Interviewer: How does this nanobody sit on its target, a DUF2577 family protein?

Target: MNFLDIIKSSILHTISSIKFVETYIGEVIEEEFLKIKLDEKLFITEDEIIKTSSFNEPIKKGTKLFMIRESGGQRFFIIDTIVDN

Starting design: QVQLQESGGGLVQAGGSLRLSCAASERISSRAAMGWFRQGPGKEREFAAAIILLIDLTYYADSVKGRFTISRDNDKNTVYLQMNSLKPDDTAVYYCAAAEEIDLSEVGEPESYDYWGQGTQVTVSS

This is the structural model for those sequences.
């Protein structure tokens, strides 16, 4: 194994240990028991959602939400609403 | 209409491994989720594992966590279930299923899935 192969292997191991953040824009489709559409085919509910303590506004049907998820994670963090005309 | 065909079942000794395959007649990337359910003798069909194809997120029943791994190969339109450290209690018919749309809170519910394969028998001897 040459020096370049050792370096490549170390880089790959380091990258695999890094957690990436993925971003999403979701649309609220139900308000009281919050349900969010991430795609035409993919939905999440309150069980998958984390709100920050500063996110106190009532969430209305049709509201667009900027959300993030750690790669491989099952929980989505709401960062803010998106005003979309 | 999606057709699903399981393969890779068989007889294995306890502690052994098997890899199940589920080939789909259409692109798996067009589905919201694909999963594996199993039905043991005299039991109801139960959830084993699922993958949410759009966001590459996996789910496992507690009884198989750490032993089973679900994965996919979009080029082959195939989903796999790697089954390690098999126990006699894992003996069942394993069914592949696909969902056109999915609610992440209901990934483990058979009613969430629209298409089913015919099943493949896995038998784990003691």
């Amino acid at each position: 194994m040459n020096f370049l192969d050792i370096i490549k292997s170390s880089i790959l191991h380091t990258i695999s240990s890094i957690k990436f953040v993925e971003t999403y824009i979701g649309e609220v489709i139900e308000e009281e028991f919050l349900k969010i559409k991430l795609d035409e085919k993919l939905f999440i509910t309150e069980d998958e959602i984390i709100k920050t303590s500063s996110f106190n506004e009532p969430i209305k049907k049709g509201t667009k939400l900027f959300m993030i998820r750690e790669s491989g994670g099952q929980r989505f963090f709401i960062i803010d609403t998106i005003v979309d005309n | 209409q999606v057709q699903l065909q399981e393969s890779g079942g068989g007889l294995v000794q306890a502690g052994g491994s098997l890899r199940l395959s589920c080939a789909a007649s259409e692109r798996i990337s067009s589905r919201a989720a694909m999963g594996w359910f199993r039905q043991g003798p005299g039991k109801e069909r139960e959830f084993a594992a699922a993958i949410i194809l759009l966001i590459d997120l996996t789910y496992y029943a507690d009884s198989v966590k750490g032993r089973f791994t679900i994965s996919r190969d979009n080029d082959k339109n195939t989903v796999y279930l790697q089954m390690n450290s098999l126990k006699p209690d894992d003996t069942a018919v394993y069914y592949c299923a696909a969902a056109e749309e999915i609610d992440l809170s209901e990934v483990g519910e058979p009613e969430s899935y629209d298409y089913w394969g015919q099943g493949t028998q896995v038998t784990v001897s003691s």

Designer: Structures and effects on binding here are computed, so treat them as plausible estimates rather than measurements. Numbering runs sequentially along each chain, not by an antibody scheme.

In CDR3, I102 and L104 form backbone hydrogen bonds with the target's K41 and F43, like a neighboring strand. CDR2 rests against target Y24, D39, L42, R69 and Q74, while CDR1 meets target K41.

Interviewer: What happens with A to G at position 32, D to I at 103 and G to Y at 108?

Designer: That mutant is predicted to bind far worse. Binder A32 originally touches target K41, D103 pairs with target K35, and G108 has no steady partner. No reliable pose emerges, so I can't assign blame.

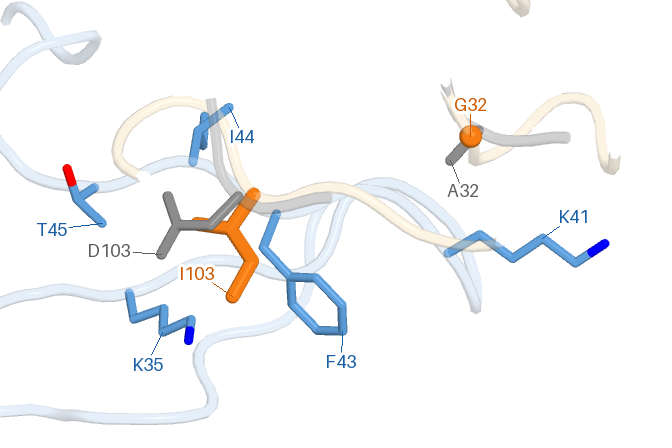
Replacements D to I at 103 and A to G at 32, overlaid on the earlier pose near target K35, K41 and F43, with old side chains gray, new ones orange and target residues blue. Each close-up shows one of several predicted models, with close polar atoms joined by dashes; the discussion ignores those that don't recur across predictions.

Interviewer: And E to D at position 100?

Designer: Predicted binding is essentially unchanged. Either acid only grazes target K41.

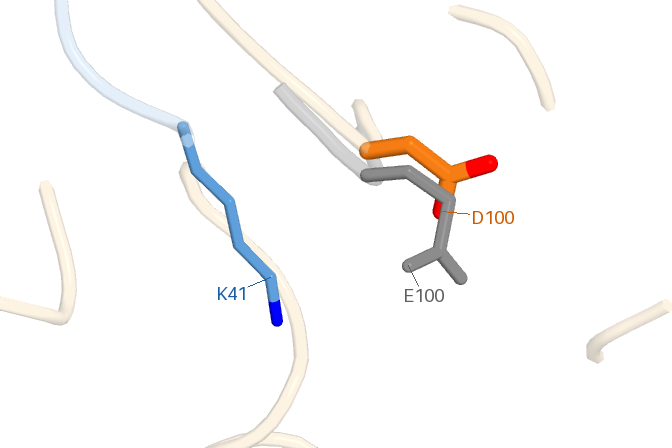
E to D at 100, beside target K41.

Interviewer: What about A to D at position 32?

Designer: It is predicted to diminish binding, and the pose becomes uncertain. An acid near target K41 sounds attractive, but alanine's spot may be too cramped or sheltered for a charge.

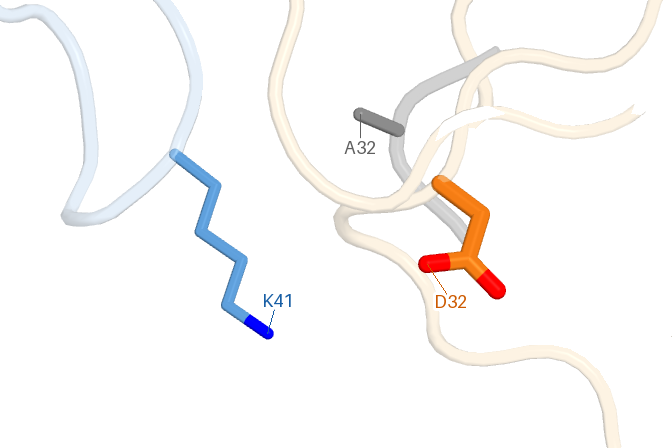
A to D at 32, beside target K41.

Interviewer: Suppose we combine A to W at position 32, L to H at 57 and D to I at 103?

Designer: The mutant is predicted to bind worse. These positions normally meet target K41, Q74 and K35 respectively, but without a dependable pose their effects are unclear. The starting sequence remains the working design.

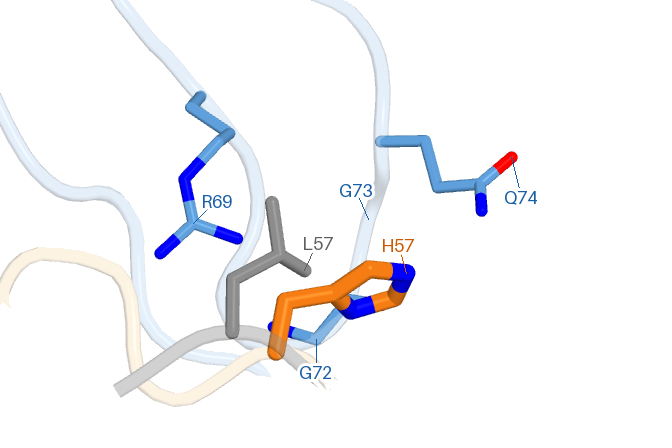
L to H at 57, near target R69 and Q74.

Interviewer: How about S to D at position 30, L to R at 54 and E to Q at 101?

Designer: Together they are predicted to boost binding, and all enter the working design. Where leucine only leaned on target D39, R54 adds a salt bridge and reaches target K41 and L42. Binder D30 keeps the backbone hydrogen bond to target K41, and Q101 still lies against target K41 and F43. The bridge is a plausible contributor, though it isn't isolated.

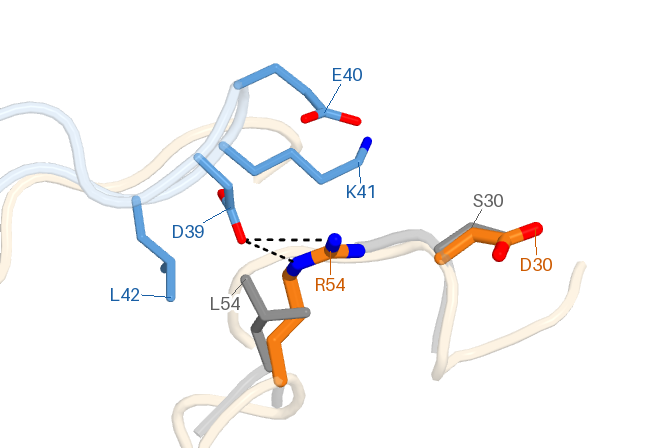
L to R at 54 and S to D at 30, with target D39, K41 and L42.

Interviewer: What does D to T at position 103 do?

Designer: It is predicted to boost binding greatly, so it stays. Threonine gives up the salt bridge to target K35, but keeps contact with target F43 and removes a negative charge near target E48. Binder S105 also gains a hydrogen bond to target T45 and contact with D47. Relieving repulsion probably lets the loop settle closer.

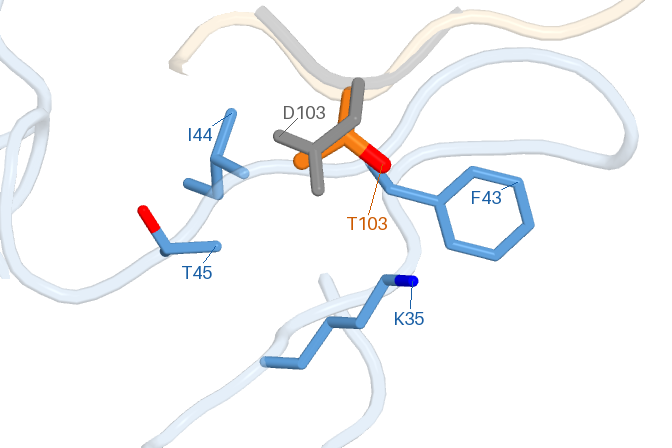
D to T at 103, with target K35, F43 and T45.

Interviewer: Then I to R at position 102 with S to P at 105?

Designer: That pair is predicted to bind much worse, with no trustworthy pose. Binder I102 supplies strand pairing, and S105 hydrogen-bonds to target T45 and E48. Proline lacks both a hydroxyl and a backbone NH, which could matter, but arginine may also contribute.

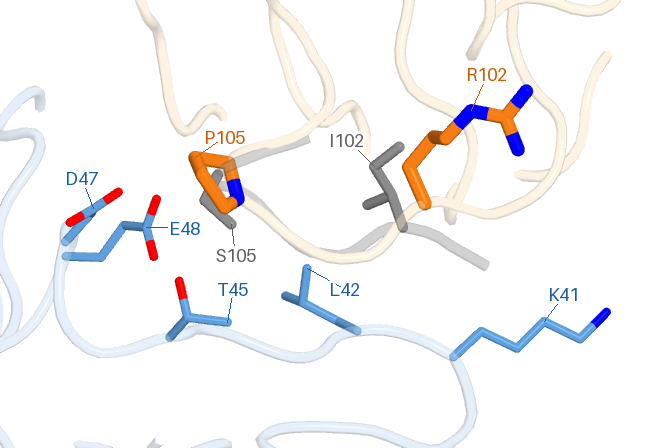
I to R at 102 and S to P at 105, with target K41, T45 and E48.

Interviewer: What about E to D at position 100 in this working design?

Designer: Again, predicted binding hardly moves. Both side chains merely brush target K41.

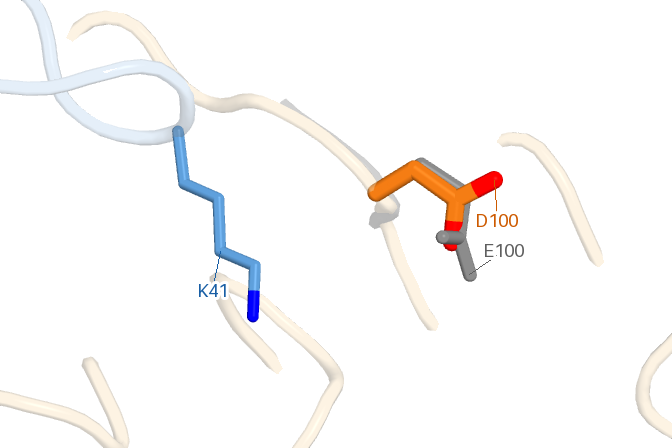
E to D at 100, near target K41.

Interviewer: And D to S at position 30 with Q to S at 101?

Designer: The mutant is predicted to bind about equally well. Binder S30 preserves the backbone bond to target K41. S101 still touches that lysine but loses glutamine's contact with target F43 and hydrogen bond to the E40 backbone, so those look dispensable.

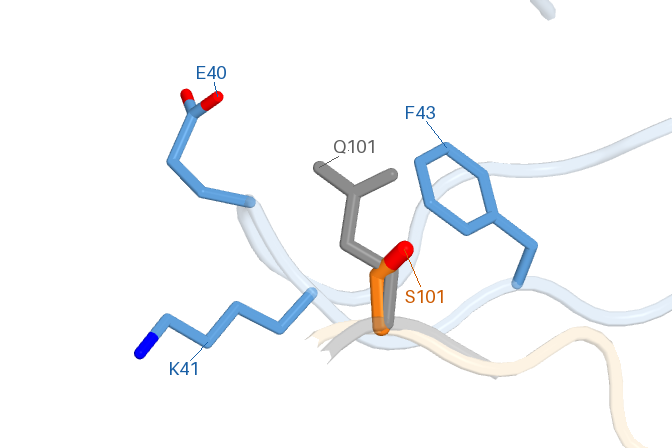
Q to S at 101, with target E40, K41 and F43.

Interviewer: What comes of I to W at position 55?

Designer: No real change in binding is predicted. Tryptophan adds a hydrogen bond to target Y24 and reaches F76, but loses the backbone bond to target R69, while binder L104 leaves F76. Gains and losses may cancel.

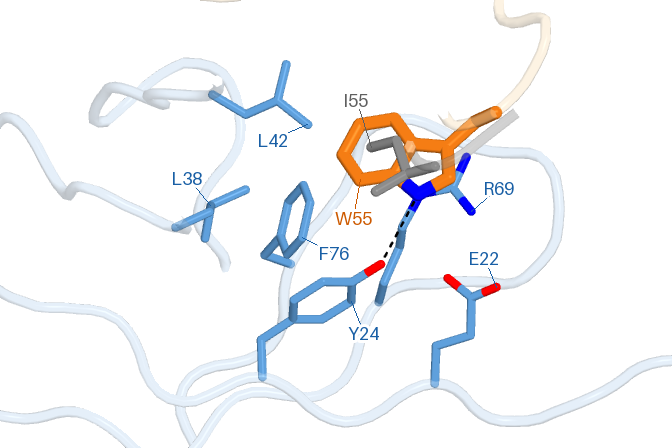
I to W at 55, among target Y24, L42, R69 and F76.

Interviewer: How about R to L at position 31, R to L at 54 and Q to S at 101?

Designer: Predicted binding stays about level. Binder L31 removes a positive charge near target K41, L54 touches target D39 without a salt bridge, and S101 again sheds contacts. Either these offset one another or the bridge matters less than it appears.

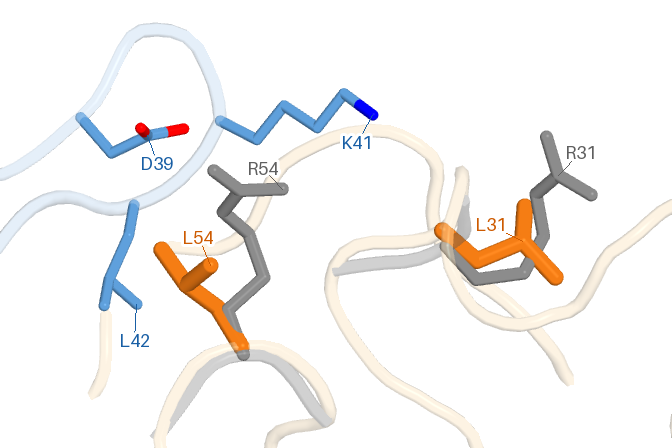
R to L at both 54 and 31, with target D39, K41 and L42.

Interviewer: And I to V at position 52?

Designer: It is predicted to leave binding much the same. The shorter valine scarcely reaches target L42, suggesting isoleucine's contact there adds little.

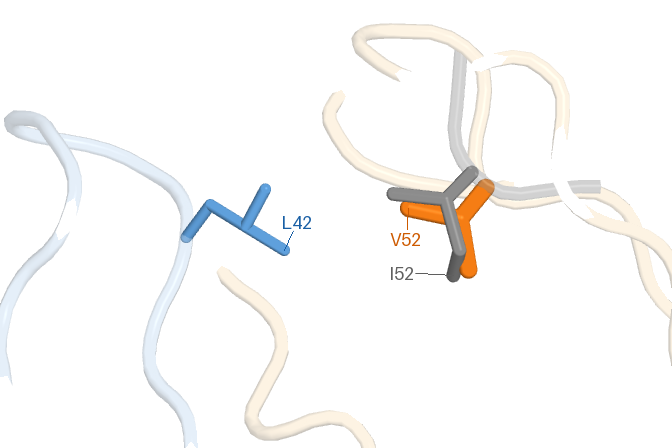
I to V at 52, beside target L42.

Interviewer: What about T to S at position 103 with S to D at 105?

Designer: These are predicted to diminish binding. Without threonine's methyl, binder S103 only skims target F43. D105 loses the hydrogen bond to target T45 and puts an acid beside target D47. Looser packing, repulsion or both could be responsible.

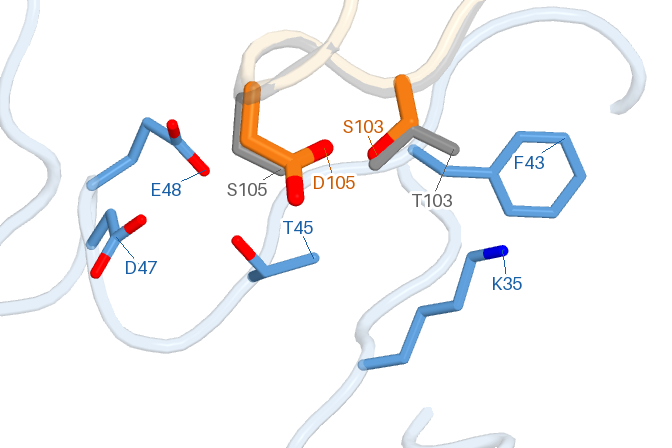
S to D at 105 and T to S at 103, with target F43, T45 and D47.

Interviewer: Suppose we take L to M at position 53 and I to L at 55?

Designer: This mutant is predicted to bind better and becomes the working design. Binder L55 retains contact with target Y24, L42 and R69, including the backbone bond, and takes over F76 from binder L104. Leucine may fit that patch better. Position 53 has no steady target contact either way, but methionine could act indirectly.

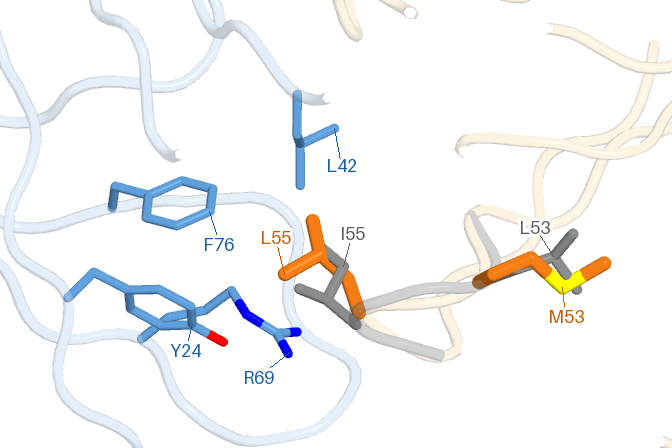
I to L at 55 and L to M at 53, with target Y24, L42, R69 and F76.

Interviewer: What of A to V at position 32, L to E at 55 and T to R at 103?

Designer: They are predicted to diminish binding sharply, leaving no credible pose. Valine adds bulk near target K41, glutamate brings charge to a largely hydrophobic patch, and arginine replaces a compact neighbor of target F43. Any could be at fault.

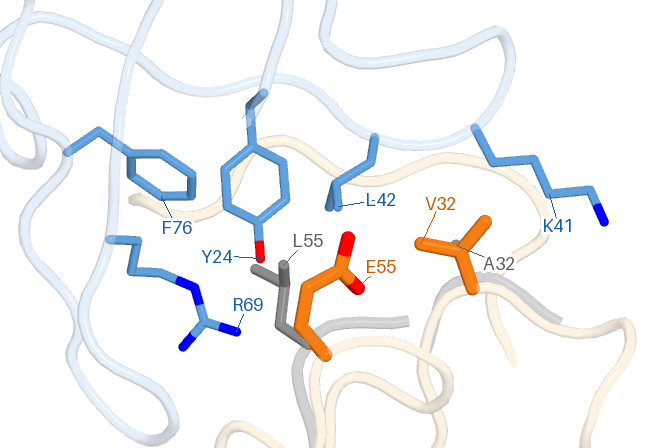
L to E at 55 and A to V at 32, overlaid on the earlier pose near target Y24, K41, L42 and F76.

Interviewer: And I to R at position 102 alone?

Designer: It is predicted to bind worse. The backbone bonds to target K41 and F43 survive, and arginine even adds contact with L42, so contacts don't explain it. Perhaps isoleucine better supports the loop's extended shape.

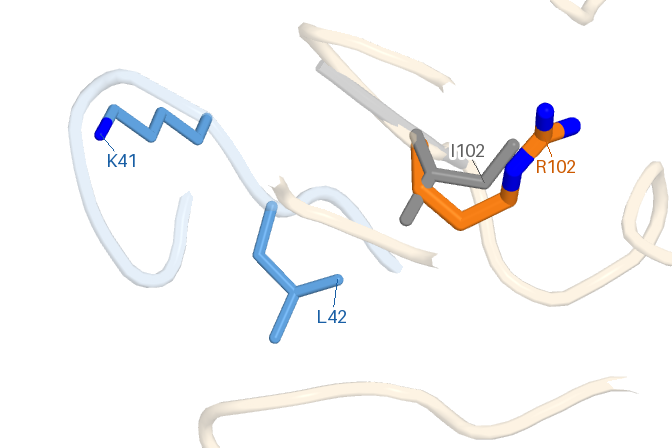
I to R at 102, with target K41 and L42.

Interviewer: How about A to T at position 32 with R to Y at 54?

Designer: The pair is predicted to diminish binding. Binder T32 touches target L42 instead of K41, and Y54 keeps target Y24 and L42 but loses D39. Binder D30 and Q101 also lose their hydrogen bonds to target K41 and E40, suggesting a wider shift.

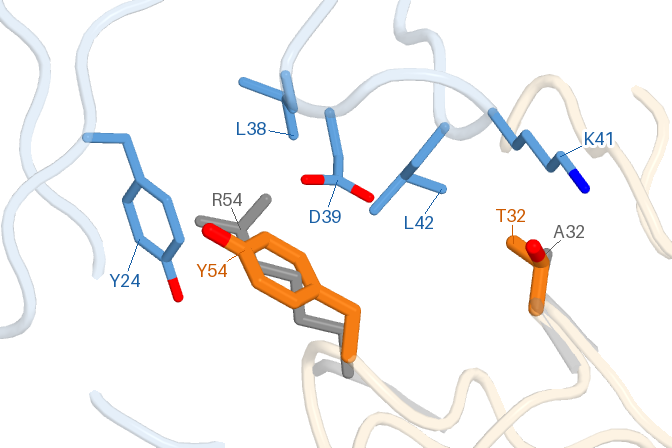
R to Y at 54 and A to T at 32, with target Y24, D39, K41 and L42.

Interviewer: What about L to I at position 57, E to N at 100 and S to G at 105?

Designer: That mutant is predicted to bind worse. Binder I57 keeps target Q74 and adds G73, while N100 remains marginal to target K41. G105 loses contact with target D47 and may loosen the loop, though its effect isn't isolated.

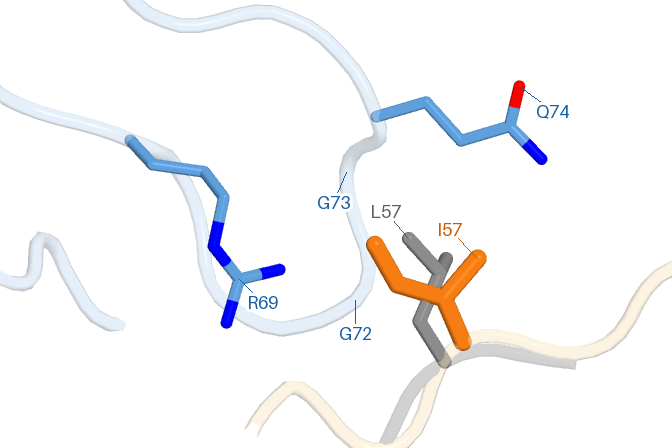
L to I at 57, near target G73 and Q74.

Interviewer: Which design comes out best?

Designer: The one carrying D30, M53, R54, L55, Q101 and T103. It is predicted to bind far better than the start, with a confidently modelled interface.

Final design: QVQLQESGGGLVQAGGSLRLSCAASERISDRAAMGWFRQGPGKEREFAAAIIMRLDLTYYADSVKGRFTISRDNDKNTVYLQMNSLKPDDTAVYYCAAAEQITLSEVGEPESYDYWGQGTQVTVSS

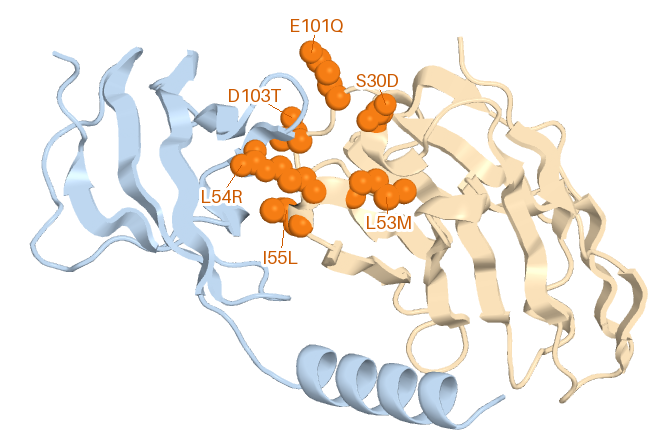
The final complex, with the target pale blue, the binder pale orange and side chains that differ from the start as orange spheres.

Interviewer: So what does this target want from a binder?

Designer: The predictions favor backbone pairing with target K41 and F43 through binder I102 and L104, with L104 also covering target L42 and I44. Beside them, they favor neutral threonine at 103 and serine at 105, near target D47 and E48. In CDR2, a hydrophobic residue at 55, leucine in the best design, suits target Y24, L42 and F76. Arginine at 54 complements target D39 but may be optional, and positions 30, 52, 100 and 101 tolerate modest changes.

The predictions argue against acids at 103 and probably 105, arginine at 102, and replacing A32. Every mutant altering that alanine is predicted to bind worse, although only aspartate appears on its own.